The target is a cupin domain-containing protein from Natronincola ferrireducens.

Target sequence: MMGEGCEGELEAIHLEGNQSNSMSFHSREEFSQNVEAIYCVKGQVKLKISIDNSMILDEGDIILITKKGNFSDLQLEMYNLKDEKAHLIRTSIHY

Starting nanobody, numbered sequentially along the chain: DVQLVESGGGLVQAGGSLRLSCAASGFTFSDYNMYWGRQAPGKGREWVSGITSDGSRRAYASSVKGRFTISRDNAKNTLYLQMNNLKPEDTALYYCVKTRGPTGIIIIDIDNDGYWGQGTQVTVSS

This is the structural model for those sequences.
């Protein structure tokens, strides 16, 4: 509920066919909410958020992943499920 | 008072099908995204499938995609999960969950802070 506003980061992600990538969540302890928005612009990817949470994003899918507090120990893993290059946009929002 | 009452669970053999229902009351059902979660014995809660308030977007955990179908009937205030080709690893207590936050986009809340119903047991024998 802080009145300090919000901050954001944006990243374009390109995965070659059958490639995987692992990255850390962007997380700011000074904010009460952390959000990762993942948009699959082209292709199909498997998104692994935690050991118990994974999902498949098809072209045109967008999801929000939300967590209070610190994301620092979480990894976001993406697996391109097709031979074709996948394109995604990742937006991190803190507020 | 928000109430979510799950039904349709039971014992079924591997390869079988079940349809879960969740009767919702105490809030304007059509204003909220909903999802199904599950918890197997000795394990944490797992997000299974979500659906936006108007039903326009749906998402599935990779372990169930292609086998499970989420749907909703806003006129009947009811959320559904059609489960086909069931496997022993689908054995769990299944919960209907009312989300928080914006509609129109599927939200995965790592903190599991939504409102969870009582659950309905699904047991898949081999």
């Amino acid at each position: 509920m802080m009145g300090e506003g919000c901050e954001g980061e944006l990243e374009a992600i390109h995965l070659e066919g059958n490639q995987s990538n692992s990255m850390s969540f962007h997380s700011r302890e000074e904010f009460s909410q952390n959000v990762e928005a993942i948009y699959c612009v082209k292709g199909q990817v498997k998104l692994k958020i935690s050991i118990d949470n994974s999902m498949i994003l098809d072209e045109g899918d967008i999801i929000l992943i939300t967590k209070k507090g610190n994301f620092s120990d979480l990894q976001l893993e993406m697996y391109n499920l097709k031979d074709e290059k996948a394109h995604l946009i990742r937006t991190s929002i803190h507020y | 008072d928000v109430q979510l009452v799950e039904s349709g669970g039971g014992l079924v053999q591997a390869g079988g099908s079940l349809r879960l229902s969740c009767a919702a009351s105490g809030f304007t059902f059509s204003d909220y995204n909903m999802y199904w979660g599950r918890q197997a014995p000795g394990k944490g809660r797992e997000w299974v499938s979500g659906i936006t308030s108007d039903g326009s977007r749906r998402a599935y955990a990779s372990s169930v995609k292609g086998r499970f179908t989420i749907s909703r009937d806003n006129a009947k205030n009811t959320l559904y999960l059609q489960m086909n080709n069931l496997k022993p690893e689908d054995t769990a207590l299944y919960y209907c969950v009312k989300t928080r936050g914006p509609t129109g986009i599927i939200i995965i809340d790592i903190d599991n802070d939504g409102y969870w119903g009582q659950g309905t047991q699904v047991t898949v024998s081999s």

All structures here were predicted, and every effect was calculated at the modelled interface rather than measured.

The first candidate carried I110K in the binder's CDR3, a mutation strongly disfavored by the calculation. I110 had packed against target F25, I49, I65, K67 and L74, while its backbone hydrogen-bonded to T66. With lysine, the binder could not be placed reliably. A positive charge probably fitted poorly among these mostly nonpolar neighbors, especially beside target K67.

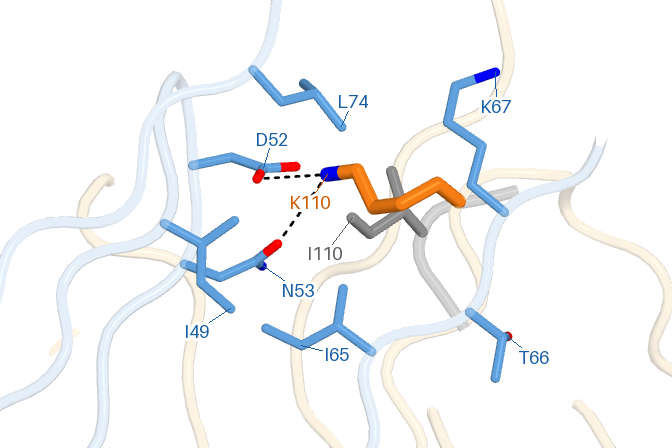
I110K, with the old side chain in gray, the new one in orange, and target residues including I49, I65, K67 and L74 in blue. The close-ups each come from a single predicted structure, whose polar contacts are dashed; the text counts only contacts that most of the models share.

A59F/I107Y, pairing a CDR2 mutation with one in CDR3, was predicted to bind worse than the starting design. A59 had only grazed target M55, whereas F59 packed against target M55 and L57. Y107 kept the isoleucine's contact with target L64 and added packing and a hydrogen bond to T66. Nearby contacts shifted too, including a new backbone hydrogen bond between binder Y60 and target I56. These gains did not explain the outcome, and neither mutation could be singled out.

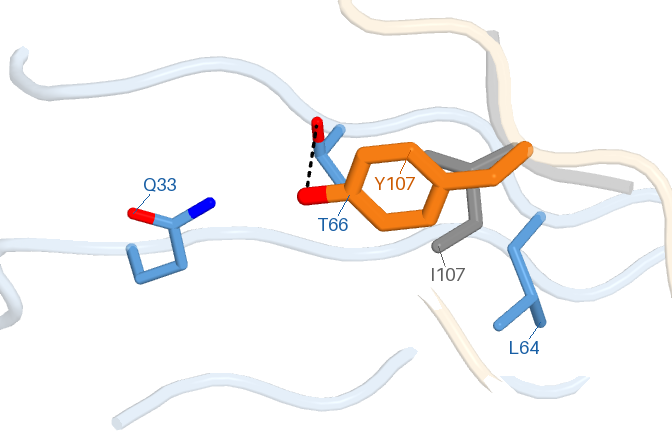
I107Y with target Q33, L64 and T66.

For I105S/I110V, both in CDR3, predicted binding was weaker. I105 had rested on target I62 and L64, but serine reached only L64. V110 retained the backbone hydrogen bond to target T66 and the packing on K67 and L74, while losing F25, I49 and I65. Both shorter side chains gave up hydrophobic contact, so either could have contributed.

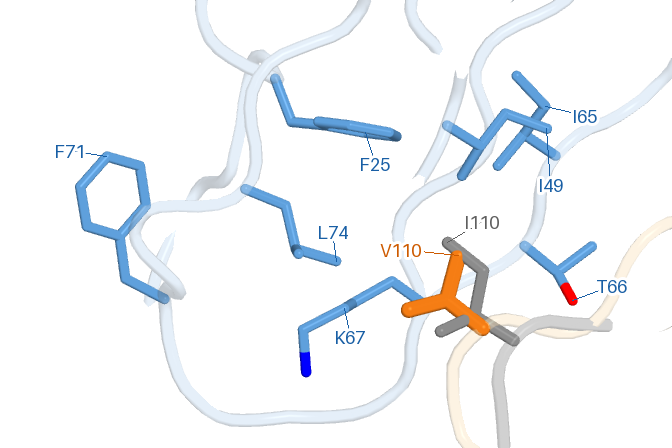
I110V with target residues including F25, I49, I65 and L74.

In CDR2, R57S was predicted to be deleterious. The arginine had hydrogen-bonded to the backbone of target G60, and the serine variant yielded no dependable model of the complex. Serine can also donate a hydrogen bond, but it may have been too short to span the gap.

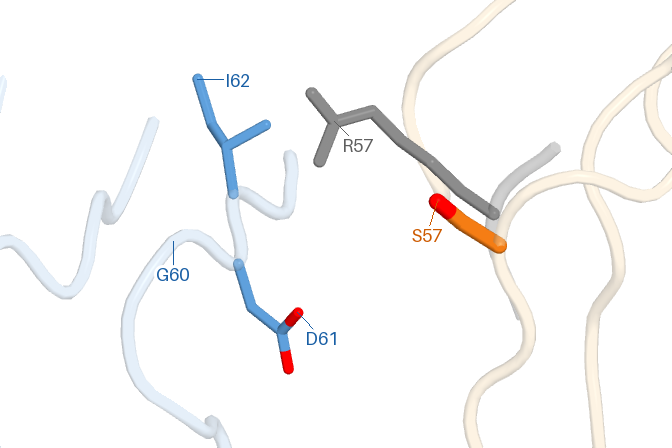
R57S with target G60, D61 and I62.

I105S on its own was predicted to diminish binding sharply. Where isoleucine had covered target I62 and L64, serine left the binder's placement uncertain. A small polar side chain was probably a poor partner for that nonpolar surface. The contacts did not reveal why the same mutation had cost less in combination with I110V.

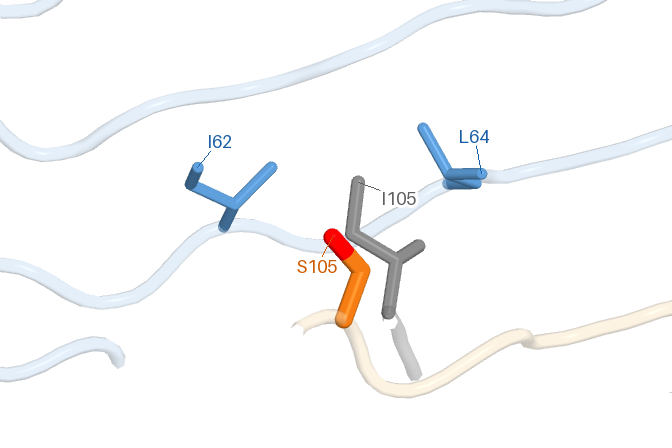
I105S with target I62 and L64.

The calculation disfavored I106L, at the next CDR3 position. Leucine preserved the backbone hydrogen bond to target L64 but lost the isoleucine's packing against I63. These residues are isomers, so the difference pointed to shape: isoleucine branches closer to the backbone, which may have suited this spot and generally favors an extended strand.

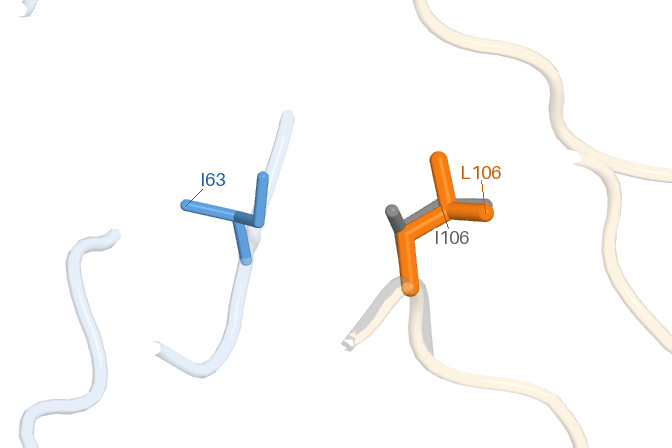
I106L with target I63.

D109T, also in CDR3, was predicted to bind worse. The aspartate had made only glancing contact with target T66, yet threonine left the complex without a well-defined arrangement. So slight a contact did not account for the result. The aspartate may have helped shape the loop, or its charge may have complemented the target's nearby lysines.

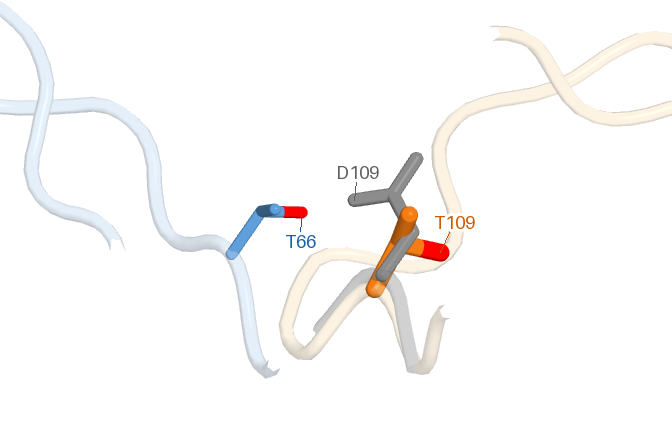
D109T with target T66.

With I110Y, predicted binding was much weaker. Isoleucine had fitted among target F25, I49, I65, K67 and L74, but no trustworthy binding mode emerged with tyrosine. This pocket may have been too confined for a rigid ring tipped with a polar hydroxyl.

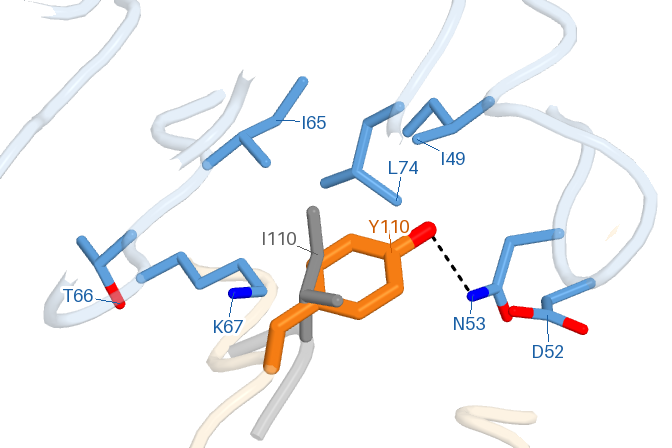
I110Y with target residues including I49, I65, K67 and L74.

I110L was predicted to be beneficial and became the best design so far. Leucine kept the packing on target F25, I49, I65 and K67 and the backbone hydrogen bond to T66, although it no longer touched L74. No added contact explained the gain. Leucine offers the same volume and nonpolar character as isoleucine, and its different branching may simply have fitted the pocket more comfortably.

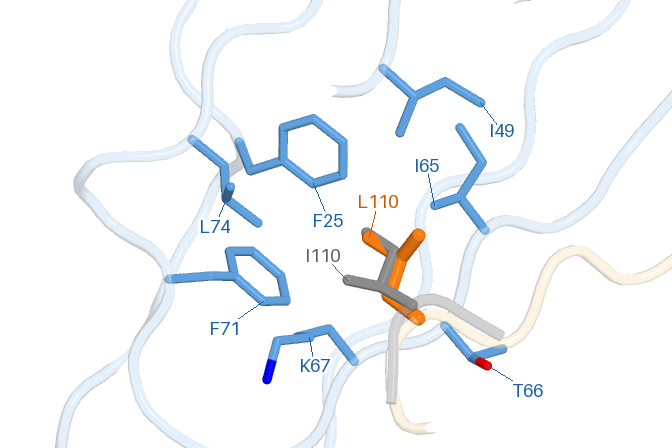
I110L with target residues including F25, I49, I65 and K67.

Added to the L110 design, I106Y was predicted to be strongly deleterious. I106 had packed on target I63 and paired its backbone with L64, whereas the tyrosine variant could not be positioned with confidence. Together with the leucine result, this suggested that the site depended on isoleucine's compact shape, and that a bulky ring might disturb the backbone pairing.

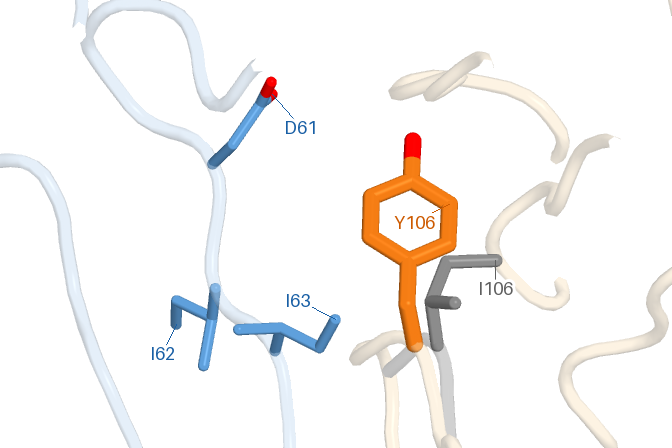
I106Y with target D61, I62 and I63.

G55S/I107V was favored by the calculation, and both mutations joined L110 in the best design so far. Binder position 55, in CDR2, had no persistent contact with the target as either glycine or serine. V107 packed on target L64 as isoleucine had, and binder P102 now touched L64 too. The smaller valine might have let the loop settle closer, or serine might have steadied CDR2, but neither mutation was tested alone.

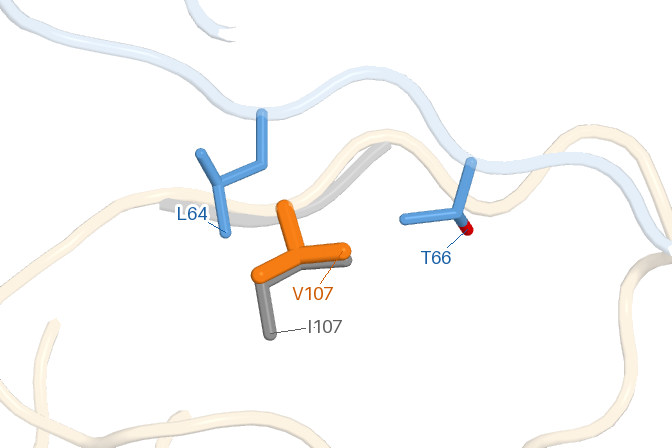
I107V with target L64 and T66.

The R57M candidate was predicted to bind much worse than that design. Methionine packed against target I62 but gave up the arginine's hydrogen bond to the G60 backbone. Since short, polar serine and long, nonpolar methionine were both disfavored, the position seemed to need reach and a hydrogen-bond donor together.

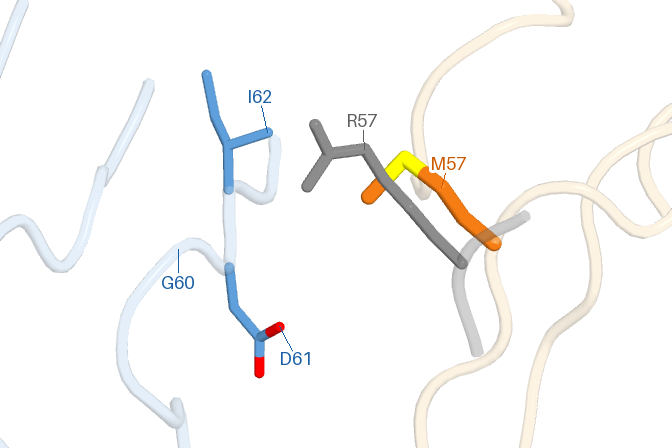
R57M with target G60, D61 and I62.

Back in CDR3, I108A was predicted to diminish binding. Alanine maintained the backbone hydrogen bonds to target L64 and T66, but the isoleucine's packing against I49, M55 and I65 disappeared. This separated the residue's roles: its backbone paired with the target strand, while its side chain probably added stability by burying hydrophobic surface.

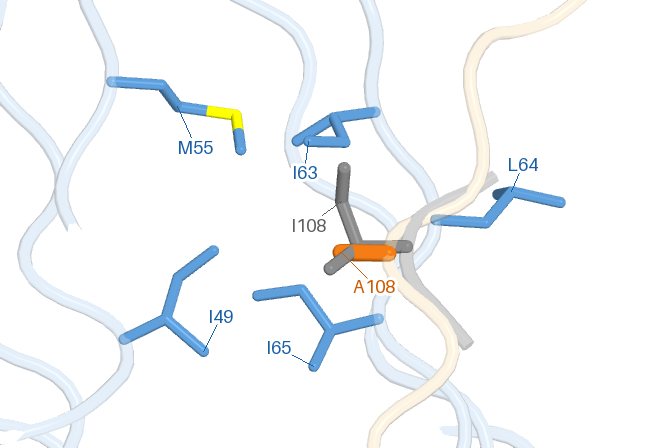
I108A with target residues including I49, M55 and I65.

Predicted binding was far weaker for I108V/D111W. V108 kept the backbone pairing and still touched target I65, but fell short of I49 and M55. Further along CDR3, W111 lay against target K67 and K68 as the aspartate had, yet lost the hydrogen bond to the K68 backbone and removed a negative charge beside these lysines. Either change could have hurt, and their shares could not be separated.

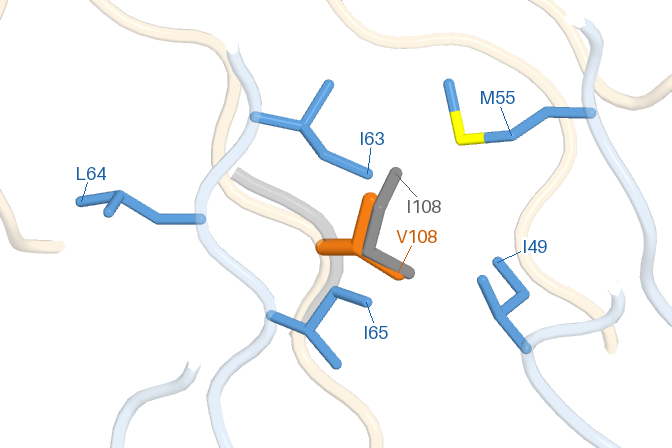
I108V with target residues including I49, M55 and I65.

V107W was predicted to be deleterious. Tryptophan retained the valine's contact with target L64 and added packing and a hydrogen bond to T66, while framework residue E46 of the binder gained contact with target N53. The contacts alone did not explain the decline. As in the earlier candidate containing Y107, a large aromatic residue reached T66 without an overall benefit, perhaps because accommodating it strained the loop.

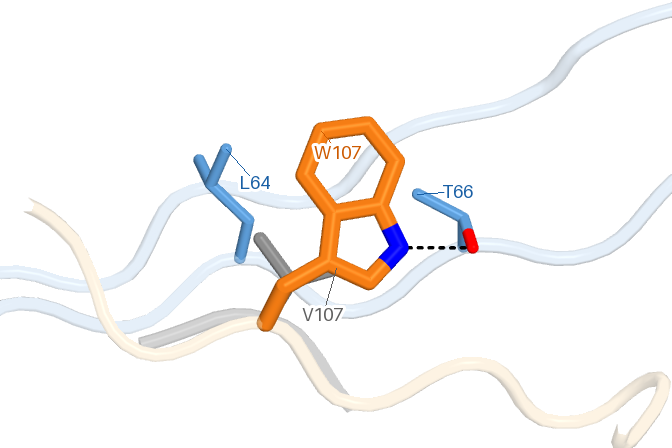
V107W with target L64 and T66.

I105Y was predicted to boost binding, and it was carried forward with S55, V107 and L110 as the best design so far. Tyrosine packed on target I62 and L64, the same partners as isoleucine, while binder P102 lost its contact with L64. The broad ring may have covered this nonpolar patch more fully. That reading would also fit the poor result with serine, which offered little surface for packing.

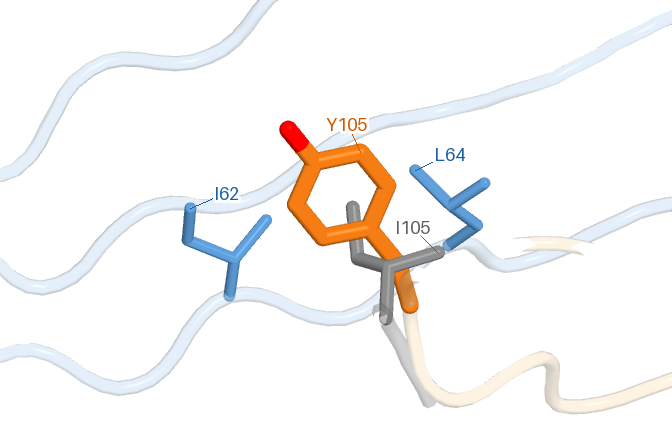
I105Y with target I62 and L64.

The calculation strongly disfavored R100K/D111L, both in CDR3. R100 had sat near the like charge of target K68, and K100 made no lasting contact with the target. L111 still touched target K67, but lost the aspartate's salt bridge to it, along with the packing on K68 and the hydrogen bond to its backbone. The salt bridge from binder D113 to target K68 also vanished. These losses probably outweighed any relief from repulsion, although neither mutation was isolated.

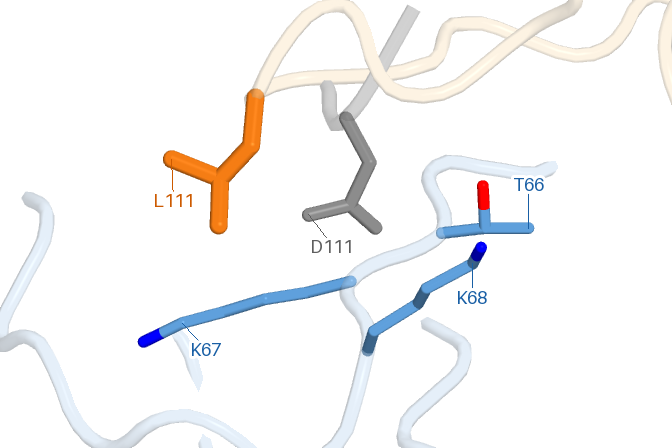
D111L with target T66, K67 and K68.

L110V was predicted to bind worse than the best design so far. Valine held the backbone hydrogen bond to target T66 and touched K67 and L74, but lost the leucine's packing on F25, I49 and I65. The same contacts had gone missing in I105S/I110V. Seen here without a second mutation, the pattern suggested that valine was too short to fill the pocket.

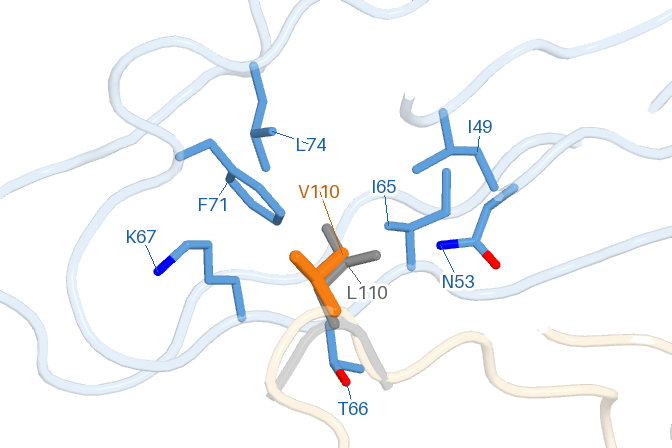
L110V with target residues including I49, I65, K67 and L74.

D111Q/D113V, in CDR3, was predicted to be strongly deleterious. Q111 kept only its packing on target K67, losing the salt bridge there and its contacts with K68. V113 no longer engaged the target, where aspartate had formed a salt bridge with K68. Binder I108 also lost target M55, and binder L110 exchanged target I49 for L74. Removing both negative charges may have loosened this end of the loop and disturbed the neighboring packing, though the individual effects remained unknown.

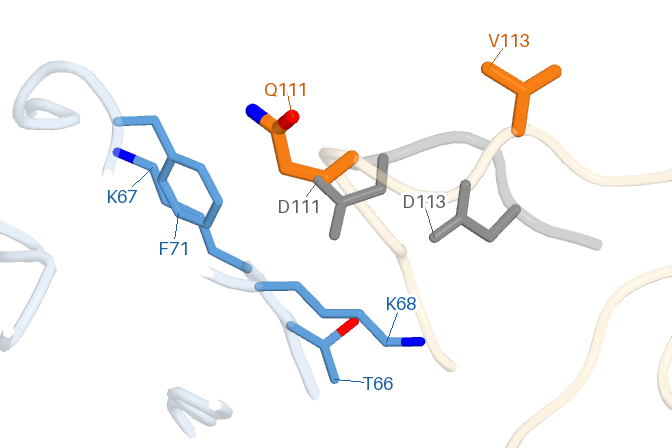
D111Q/D113V with target T66, K67, K68 and F71.

The best design overall carried G55S/I105Y/I107V/I110L. It was predicted to bind much better than the starting nanobody, and its interface was modelled with confidence.

Final sequence: DVQLVESGGGLVQAGGSLRLSCAASGFTFSDYNMYWGRQAPGKGREWVSGITSDSSRRAYASSVKGRFTISRDNAKNTLYLQMNNLKPEDTALYYCVKTRGPTGYIVIDLDNDGYWGQGTQVTVSS

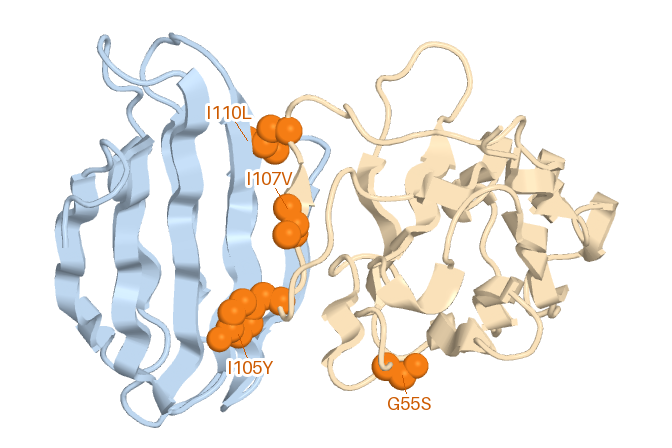
The whole final complex, with the target in pale blue, the binder in pale orange, and side chains that differ from the start as orange spheres.

For this target, the predictions favored a CDR3 that ran alongside a target strand, with the backbones of binder residues 106, 108 and 110 hydrogen-bonded to target L64 and T66. Each side chain along that stretch had its own preference. Position 105 did best with tyrosine over target I62 and L64, position 106 with isoleucine against I63, and position 108 with isoleucine reaching I49, M55 and I65. Position 110 favored leucine in the pocket formed by target F25, I49, I65 and K67. A compact aliphatic residue suited position 107, although valine's benefit was seen only together with G55S.

Around this hydrophobic core, the calculation favored keeping binder D111 and D113 opposite target K67 and K68, on the evidence of paired mutations. It also favored retaining D109 and R57, even though the arginine's hydrogen bond to target G60 was not among the final model's contacts. The framework contributed as well, with binder W47 on target M55, binder S62 hydrogen-bonded to target S54, and binder K65 forming a salt bridge with target D58, but these positions were never varied.

The predictions argued against serine at binder position 105, shorter side chains at 108 or 110, lysine at 110, aromatic rings at 106, 107 or 110, and removal of the acidic residues facing the target's lysines. Additional contacts did not by themselves improve predicted binding. The favored designs preserved the backbone pairing and charge complementarity while adjusting the size and shape of the side chains that packed against the target.